# Fitting a nanobody to a YqgQ family protein

A loop phenylalanine offers its aromatic ring on the surface of the target, a YqgQ family protein from Bacillaceae. The site also includes a helix that mixes leucines with acidic residues. All structures and binding outcomes here are computed, and none comes from a measurement.

Target sequence: MNSVFDVQQLLKKFGIFVYIGERILDLELMESEIKDLYYSNLLSKDDLHKALSILRNEILIEKNRKKSGEEHGK

Starting nanobody: EVQLLESGGGEVQPGGSLRLSCAASGFTFSSRDMSWYRQAPGKQREWVSTINVGGGTQYAESVKGRFTISRDNAKNTLYLQMSSLRAEDTAVYYCATREISISGGKPTARIYWGQGTLVTVKP

Co-folded model of the target and the binder:
Amino acid sequence: MNSVFDVQQLLKKFGIFVYIGERILDLELMESEIKDLYYSNLLSKDDLHKALSILRNEILIEKNRKKSGEEHGK
Amino acid sequence: EVQLLESGGGEVQPGGSLRLSCAASGFTFSSRDMSWYRQAPGKQREWVSTINVGGGTQYAESVKGRFTISRDNAKNTLYLQMSSLRAEDTAVYYCATREISISGGKPTARIYWGQGTLVTVKP
């Protein structure tokens, strides 16, 4: 498991389709869904850690892009 | 509070049929996607089927063509019609729904489970 796409494929195996339509919100929903699967005993601790690492890194990247864009006033 | 109550489980011979029901309360049933999951002894719980608000359906590959999900919004009831049952379909079947809320601009999902109903397909 190495990408956001792989996390999406994992969620699809559990019938979970994330589609808010805004990237940061979609990533945050995916994080919440992954946690909920783990606490429902549907996901291993290893898969939890791998998925959270991927999602949190991507969220950080996207938030930094938005912050940089806002500081340039565009 | 969300409450989900499954019924209709029992013993059946291979090739047989059963219809599961799930009575729902504590939320607006017609505005929520509804799902069935199952858990065989000693195995991880797995997704079986989902019916969305618009009536669109999705199935796990292992049950396609044999199981049919449906809903009756007037009765707040979810159904699973199971046919051509096999020994590997033996499991506790759970009704479920996901609640998505936004707090502080951040979406949060929570799944709600029923107590389960046992389906046993004799070998």

Numbering is sequential along each chain, with no antibody scheme, and every replacement is in the binder. At the start, the binder's framework meets target F14, G15 and L42, its CDR2 loop reaches target F17, and its CDR3 loop lies along the target helix from L25 to D36.

## CDR2 and the helix-facing side of CDR3

Binder Q58 rests against target F17. What does Q58E do?

Result: Predicted binding is essentially unchanged, and the starting design stays. E58 has no lasting contact with the target, so its charge apparently finds no partner in this pose.

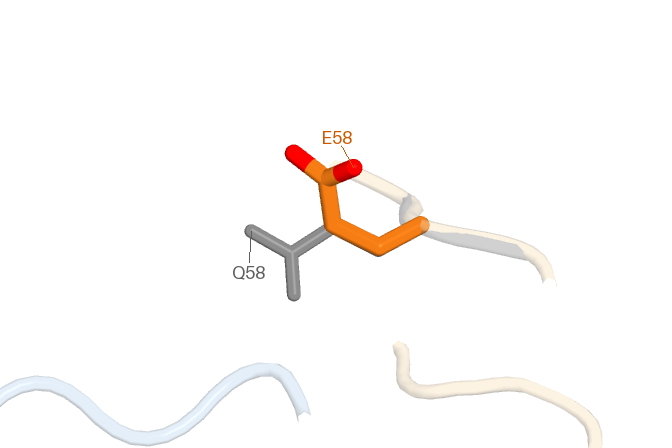
Q58E, with the old binder overlaid on the new pose, the old side chain gray, the new one orange, and no target residue (blue in other close-ups) near enough to draw. Here and below, any dashes link polar atoms that lie close in one sampled model; the text goes by what most predictions agree on, which may be fewer bonds.

Binder T50 grazes target G15, and I100 sits against target L29. How do T50S and I100L fare together?

Result: The variant is expected to bind about as well and is not kept. S50 still grazes target G15, while L100 only brushes target L29 and E33.

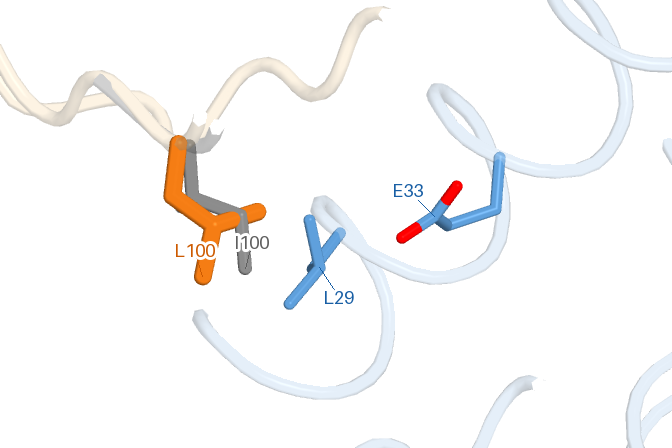
I100L with target L29 and E33.

Binder A109 lies against target E33, and its backbone hydrogen-bonds to target S32. What follows from A109Y?

Result: This replacement is expected to hurt and is dropped. The variant cannot be placed reliably, perhaps because a backbone so near the helix leaves little room for a ring.

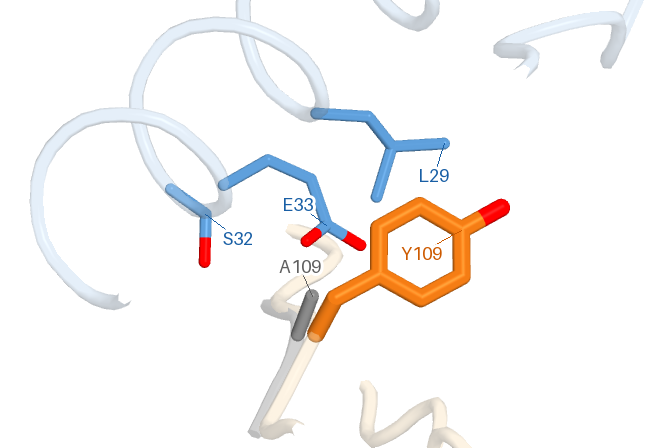
A109Y with target L29, S32 and E33.

Binder T108 lightly touches target S32. Does T108S matter?

Result: Predicted binding is about the same, so the starting design remains. Serine keeps the hydroxyl, sheds a methyl group and skims target L29 and S32.

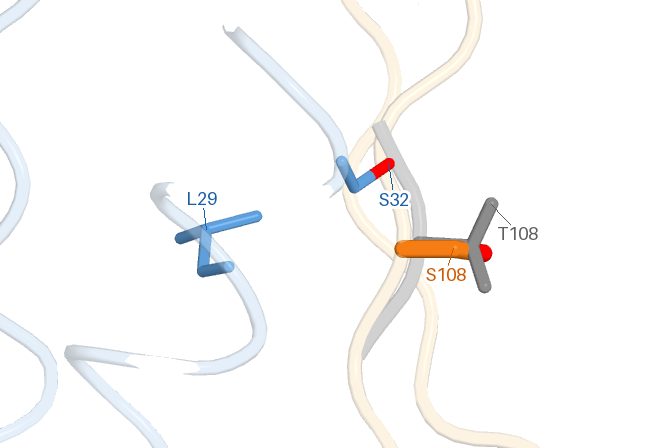
T108S with target L29 and S32.

Binder S101 has no lasting target contact, and T108 grazes target S32. What happens when S101I accompanies T108S?

Result: The variant is predicted to bind much more tightly and becomes the best design so far. I101 makes no steady contact either, and S108 skims target L29 and S32. Elsewhere, binder K106 gains a salt bridge to target E28, binder T50 meets target F17, and binder Q44 hydrogen-bonds to the backbone of target N41. Binder A109 loses its hold on target S32 and E33.

Since T108S alone changes little, S101I seems to matter, either by itself or through the pairing. It may act indirectly, by altering how CDR3 sits.

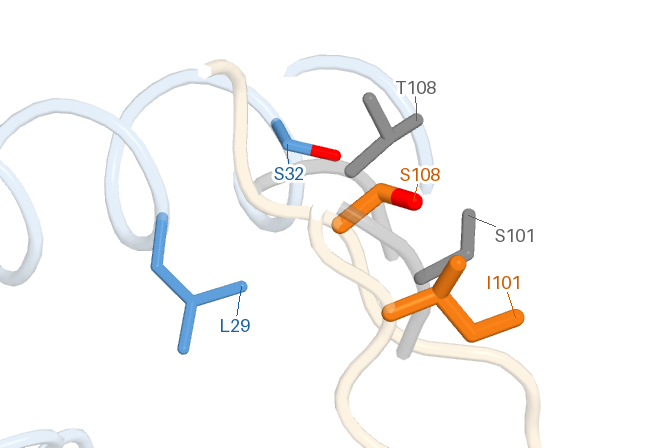
S101I and T108S with target L29 and S32.

## CDR2 and the target's aromatic loop

With S101I and T108S in place, binder Q58 still rests on target F17. What does Q58E do here?

Result: Predicted binding is improved, and Q58E is carried forward. E58 stays against target F17 and forms a salt bridge with target K12, which binder W47 now also touches. The charge pair probably explains the gain. The same replacement is neutral in the starting design, so the CDR3 changes may have brought the lysine within reach.

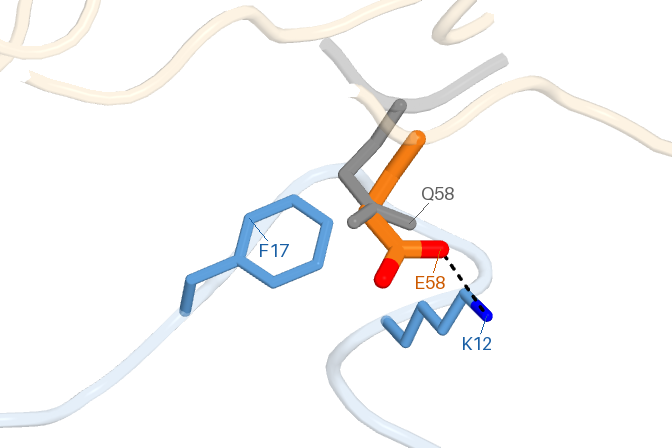
Q58E with target K12 and F17.

Binder V53 makes no persistent contact with the target. What is the effect of V53I?

Result: Predicted binding is effectively unchanged, and valine stays. The longer side chain also finds nothing to hold on the target.

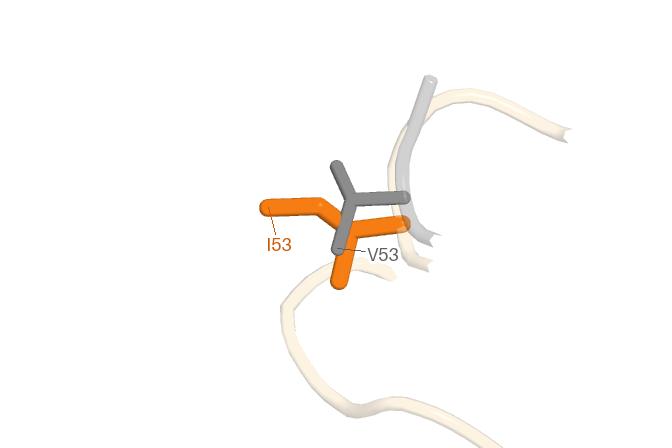
V53I, with no target residue close enough to draw.

## CDR3 along the helix, and the loops beside it

Binder S108 skims target L29 and S32. How does S108D fare?

Result: The variant is expected to be a far weaker binder and is discarded. Its pose is uncertain, but the new carboxylate may be repelled by a helix that already carries target E28, E33 and D36.

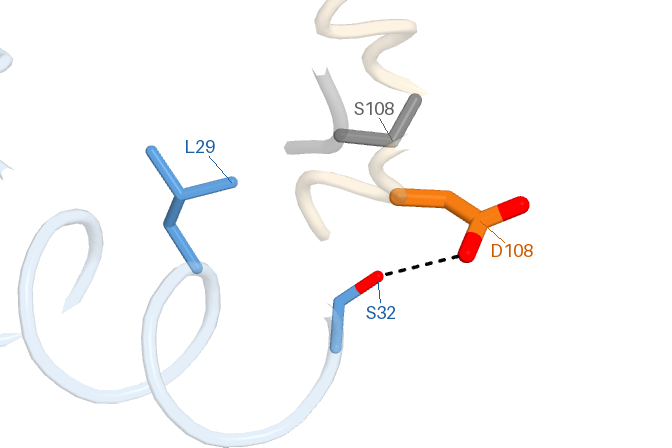
S108D with target L29 and S32.

Binder R98 leans on target I16 and forms a salt bridge with target E33. What does R98Y change?

Result: Predicted binding is sharply reduced, so arginine stays. No dependable pose emerges. Tyrosine offers bulk but no positive charge, making the loss of the salt bridge a likely cause.

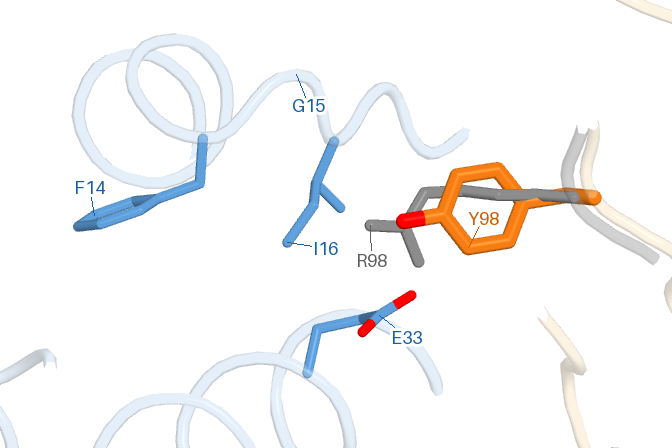
R98Y overlaid on the earlier design's pose, with target F14, G15, I16 and E33.

Binder E58 pairs with target K12 and touches target F17, while P107 nestles among target L25, E28 and L29. What comes of E58K with P107K?

Result: The pair is expected to hurt greatly and is not kept. The binder's placement is unresolved. K58 could repel target K12, and K107 could put a charge against the target's leucines, but this variant cannot separate the two effects.

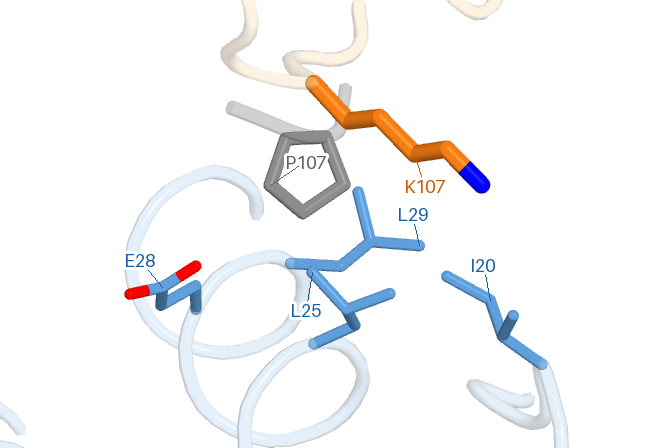
P107K with target I20, L25, E28 and L29.

Binder S108 has only glancing contact with target L29 and S32. What about a nonpolar replacement, S108I?

Result: The variant is predicted to bind far more weakly, and serine stays. I108 grazes the same residues, but binder E58 loses its salt bridge to target K12, and binder W47 leaves target K12 and F17. New contacts from binder Q44, T50 and N52 to target N41, G15 and F17, respectively, do not appear to compensate. Added bulk here may shift the whole binder.

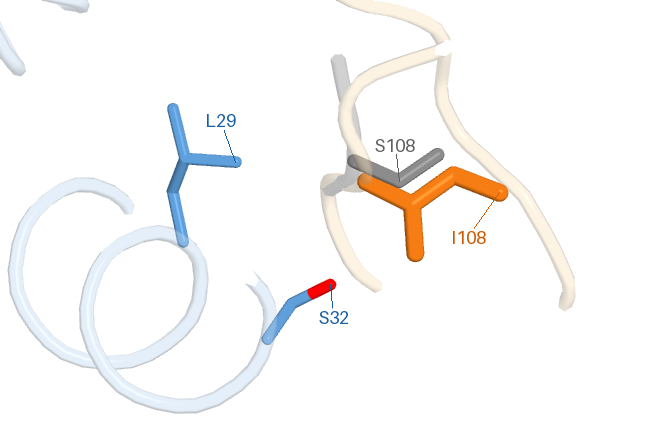
S108I with target L29 and S32.

Binder P107 sits against target L25, E28 and L29. How does P107L compare?

Result: Predicted binding is greatly reduced, and the replacement is dropped. There is no trustworthy pose to inspect, but the outcome suggests that being nonpolar is not enough at this position.

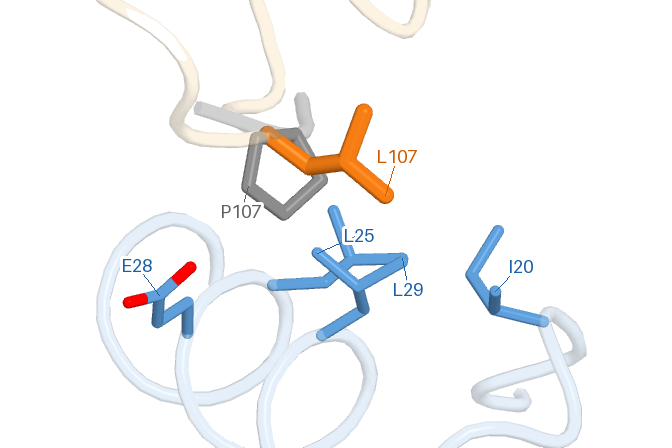
P107L with target I20, L25, E28 and L29.

What happens when P107W offers an aromatic ring to that same patch of target L25, E28 and L29?

Result: The variant is expected to be a much weaker binder, so proline remains. It settles into no clear pose. The indole may be too large, and the loop also loses proline's restraint on its backbone.

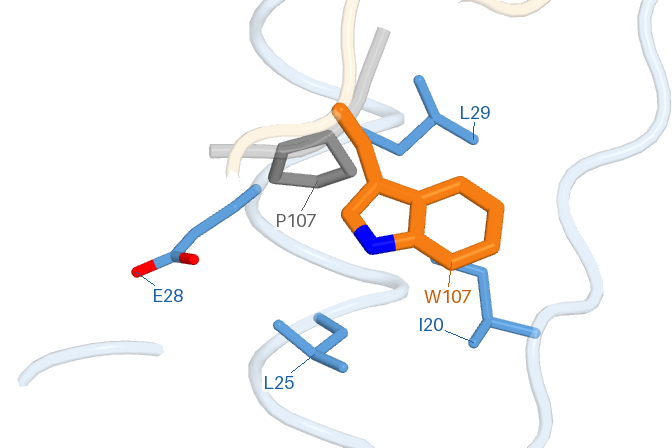
P107W with target I20, L25, E28 and L29.

In the best design so far, binder D33 in CDR1 hydrogen-bonds to target Y19, and S108 skims target L29 and S32. What do D33E and S108P do together?

Result: They are expected to hurt badly, and neither is kept. The geometry is uncertain. A longer acid could misplace the hydrogen bond, or proline could distort CDR3, and either or both may be responsible.

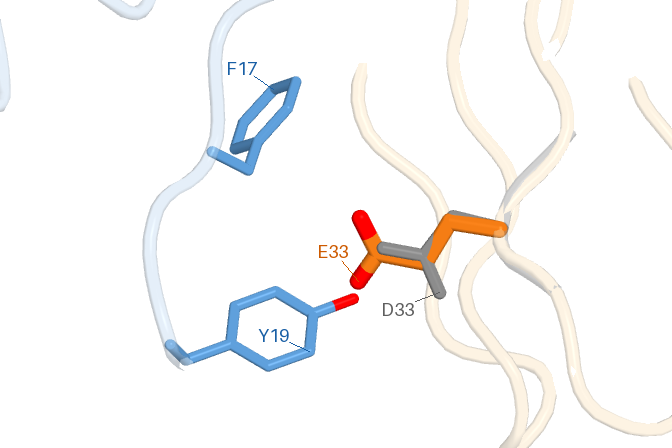
D33E overlaid on the earlier design's pose, with target F17 and Y19.

Binder P107 contacts target L25, E28 and L29, while S108 brushes target L29 and S32. How does P107I with S108E fare?

Result: The variant is predicted to bind much more weakly and is set aside. It has no reliable pose. Neither replacement is isolated, though the outcome resembles those of P107L and S108D.

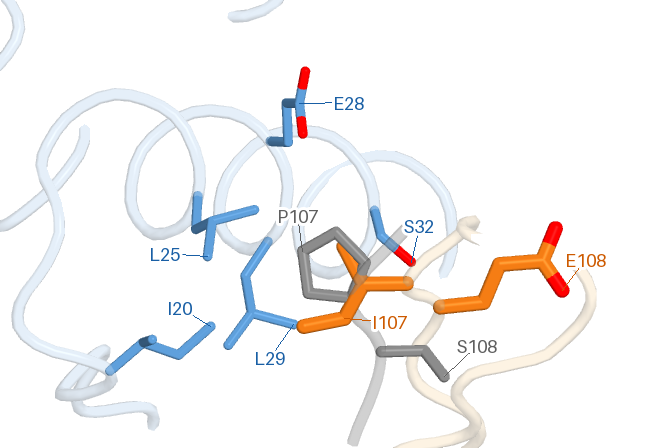
P107I and S108E with target I20, L25, E28, L29 and S32.

Binder N52 just reaches target Y19, and K106 forms a salt bridge with target E28. What follows from N52E with K106T?

Result: Predicted binding is strongly reduced, and both are dropped. The arrangement of the complex is unclear. Threonine cannot keep the salt bridge, and glutamate may bring an unpaired charge near aromatic rings, so either could contribute.

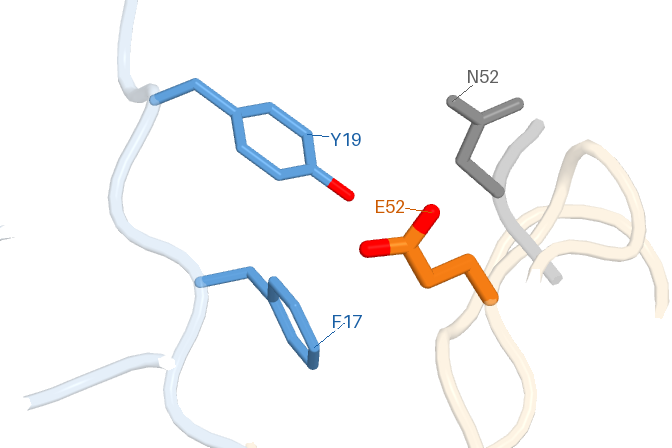
N52E with target F17 and Y19.

Binder P107 rests on target L25, E28 and L29. What does the smaller replacement P107A do?

Result: It is expected to hurt, though less than leucine or tryptophan, and proline stays. A107 keeps contact only with target L29. Alanine plausibly fits the space but covers less of the patch and leaves the loop more flexible.

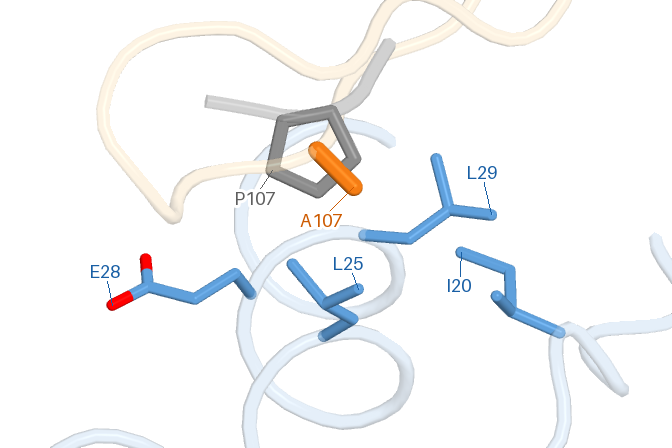
P107A with target I20, L25, E28 and L29.

## Around target F17 and Y19

Binder T50 lies against target F17, while G105 in CDR3 grazes target L25 and E28. What is the effect of T50I with G105V?

Result: Predicted binding is roughly unchanged, and neither is adopted. I50 keeps the contact with target F17, and V105 has no steady partner. Both may be neutral, or their effects may cancel.

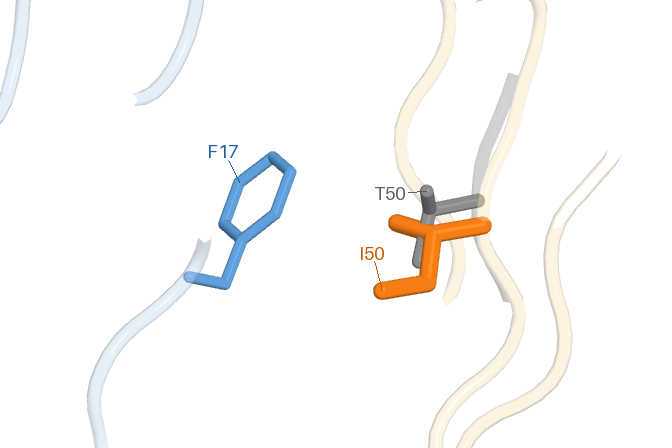
T50I with target F17.

Binder N52 makes faint contact with target Y19. How does N52L fare?

Result: The variant is predicted to bind more tightly and becomes the best design so far. L52 lies against target F17 and Y19, and binder D33 now presses on target Y19 as well. Leucine probably suits these rings because it covers their nonpolar surface better than a polar amide does.

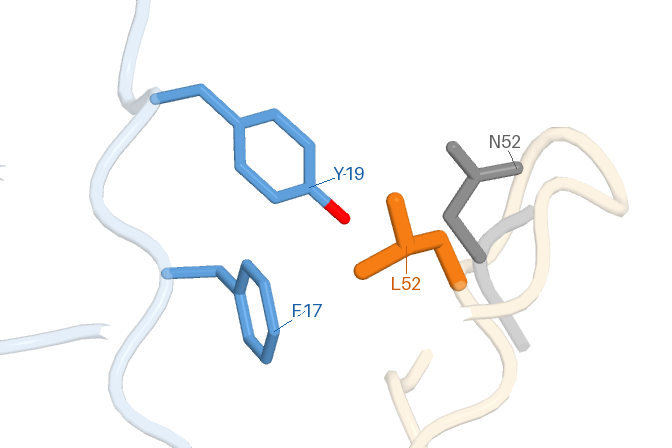
N52L with target F17 and Y19.

## The whole interface

The best design overall carries N52L, Q58E, S101I and T108S. It is expected to be a far stronger binder than the start, and its interface is predicted with confidence.

Final sequence: EVQLLESGGGEVQPGGSLRLSCAASGFTFSSRDMSWYRQAPGKQREWVSTILVGGGTEYAESVKGRFTISRDNAKNTLYLQMSSLRAEDTAVYYCATREIIISGGKPSARIYWGQGTLVTVKP

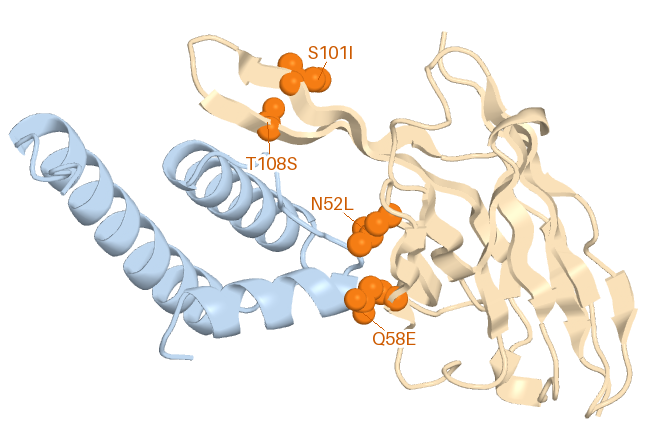
The final complex, with the target pale blue, the binder pale orange and the side chains that differ from the start as orange spheres.

Around the target's aromatic loop, the predictions favor nonpolar cover edged by polar partners. Binder W47, T50 and L52 gather on target F17, while binder L52 and D33 hold target Y19. An acid at binder position 58 is favored when it can reach target K12. Framework residues Y37 and Q44, never varied, meet the backbone of target F14 and the side of target L42.

Along the helix, the predictions favor positive side chains at binder positions 98 and 106, facing target E33 and E28, although K106 is never changed alone and also lies near the like charge of target K63. They favor compact proline at binder 107 against target L25 and L29, and a small hydroxyl side chain at 108. Binder I100 covers target I20 and L29, and I101 is favored alongside S108 despite having no steady contact.

The changes to avoid, by these predictions, are replacing binder P107, putting an acid or a larger nonpolar group at 108, placing tyrosine at 109, and giving up the salt bridges.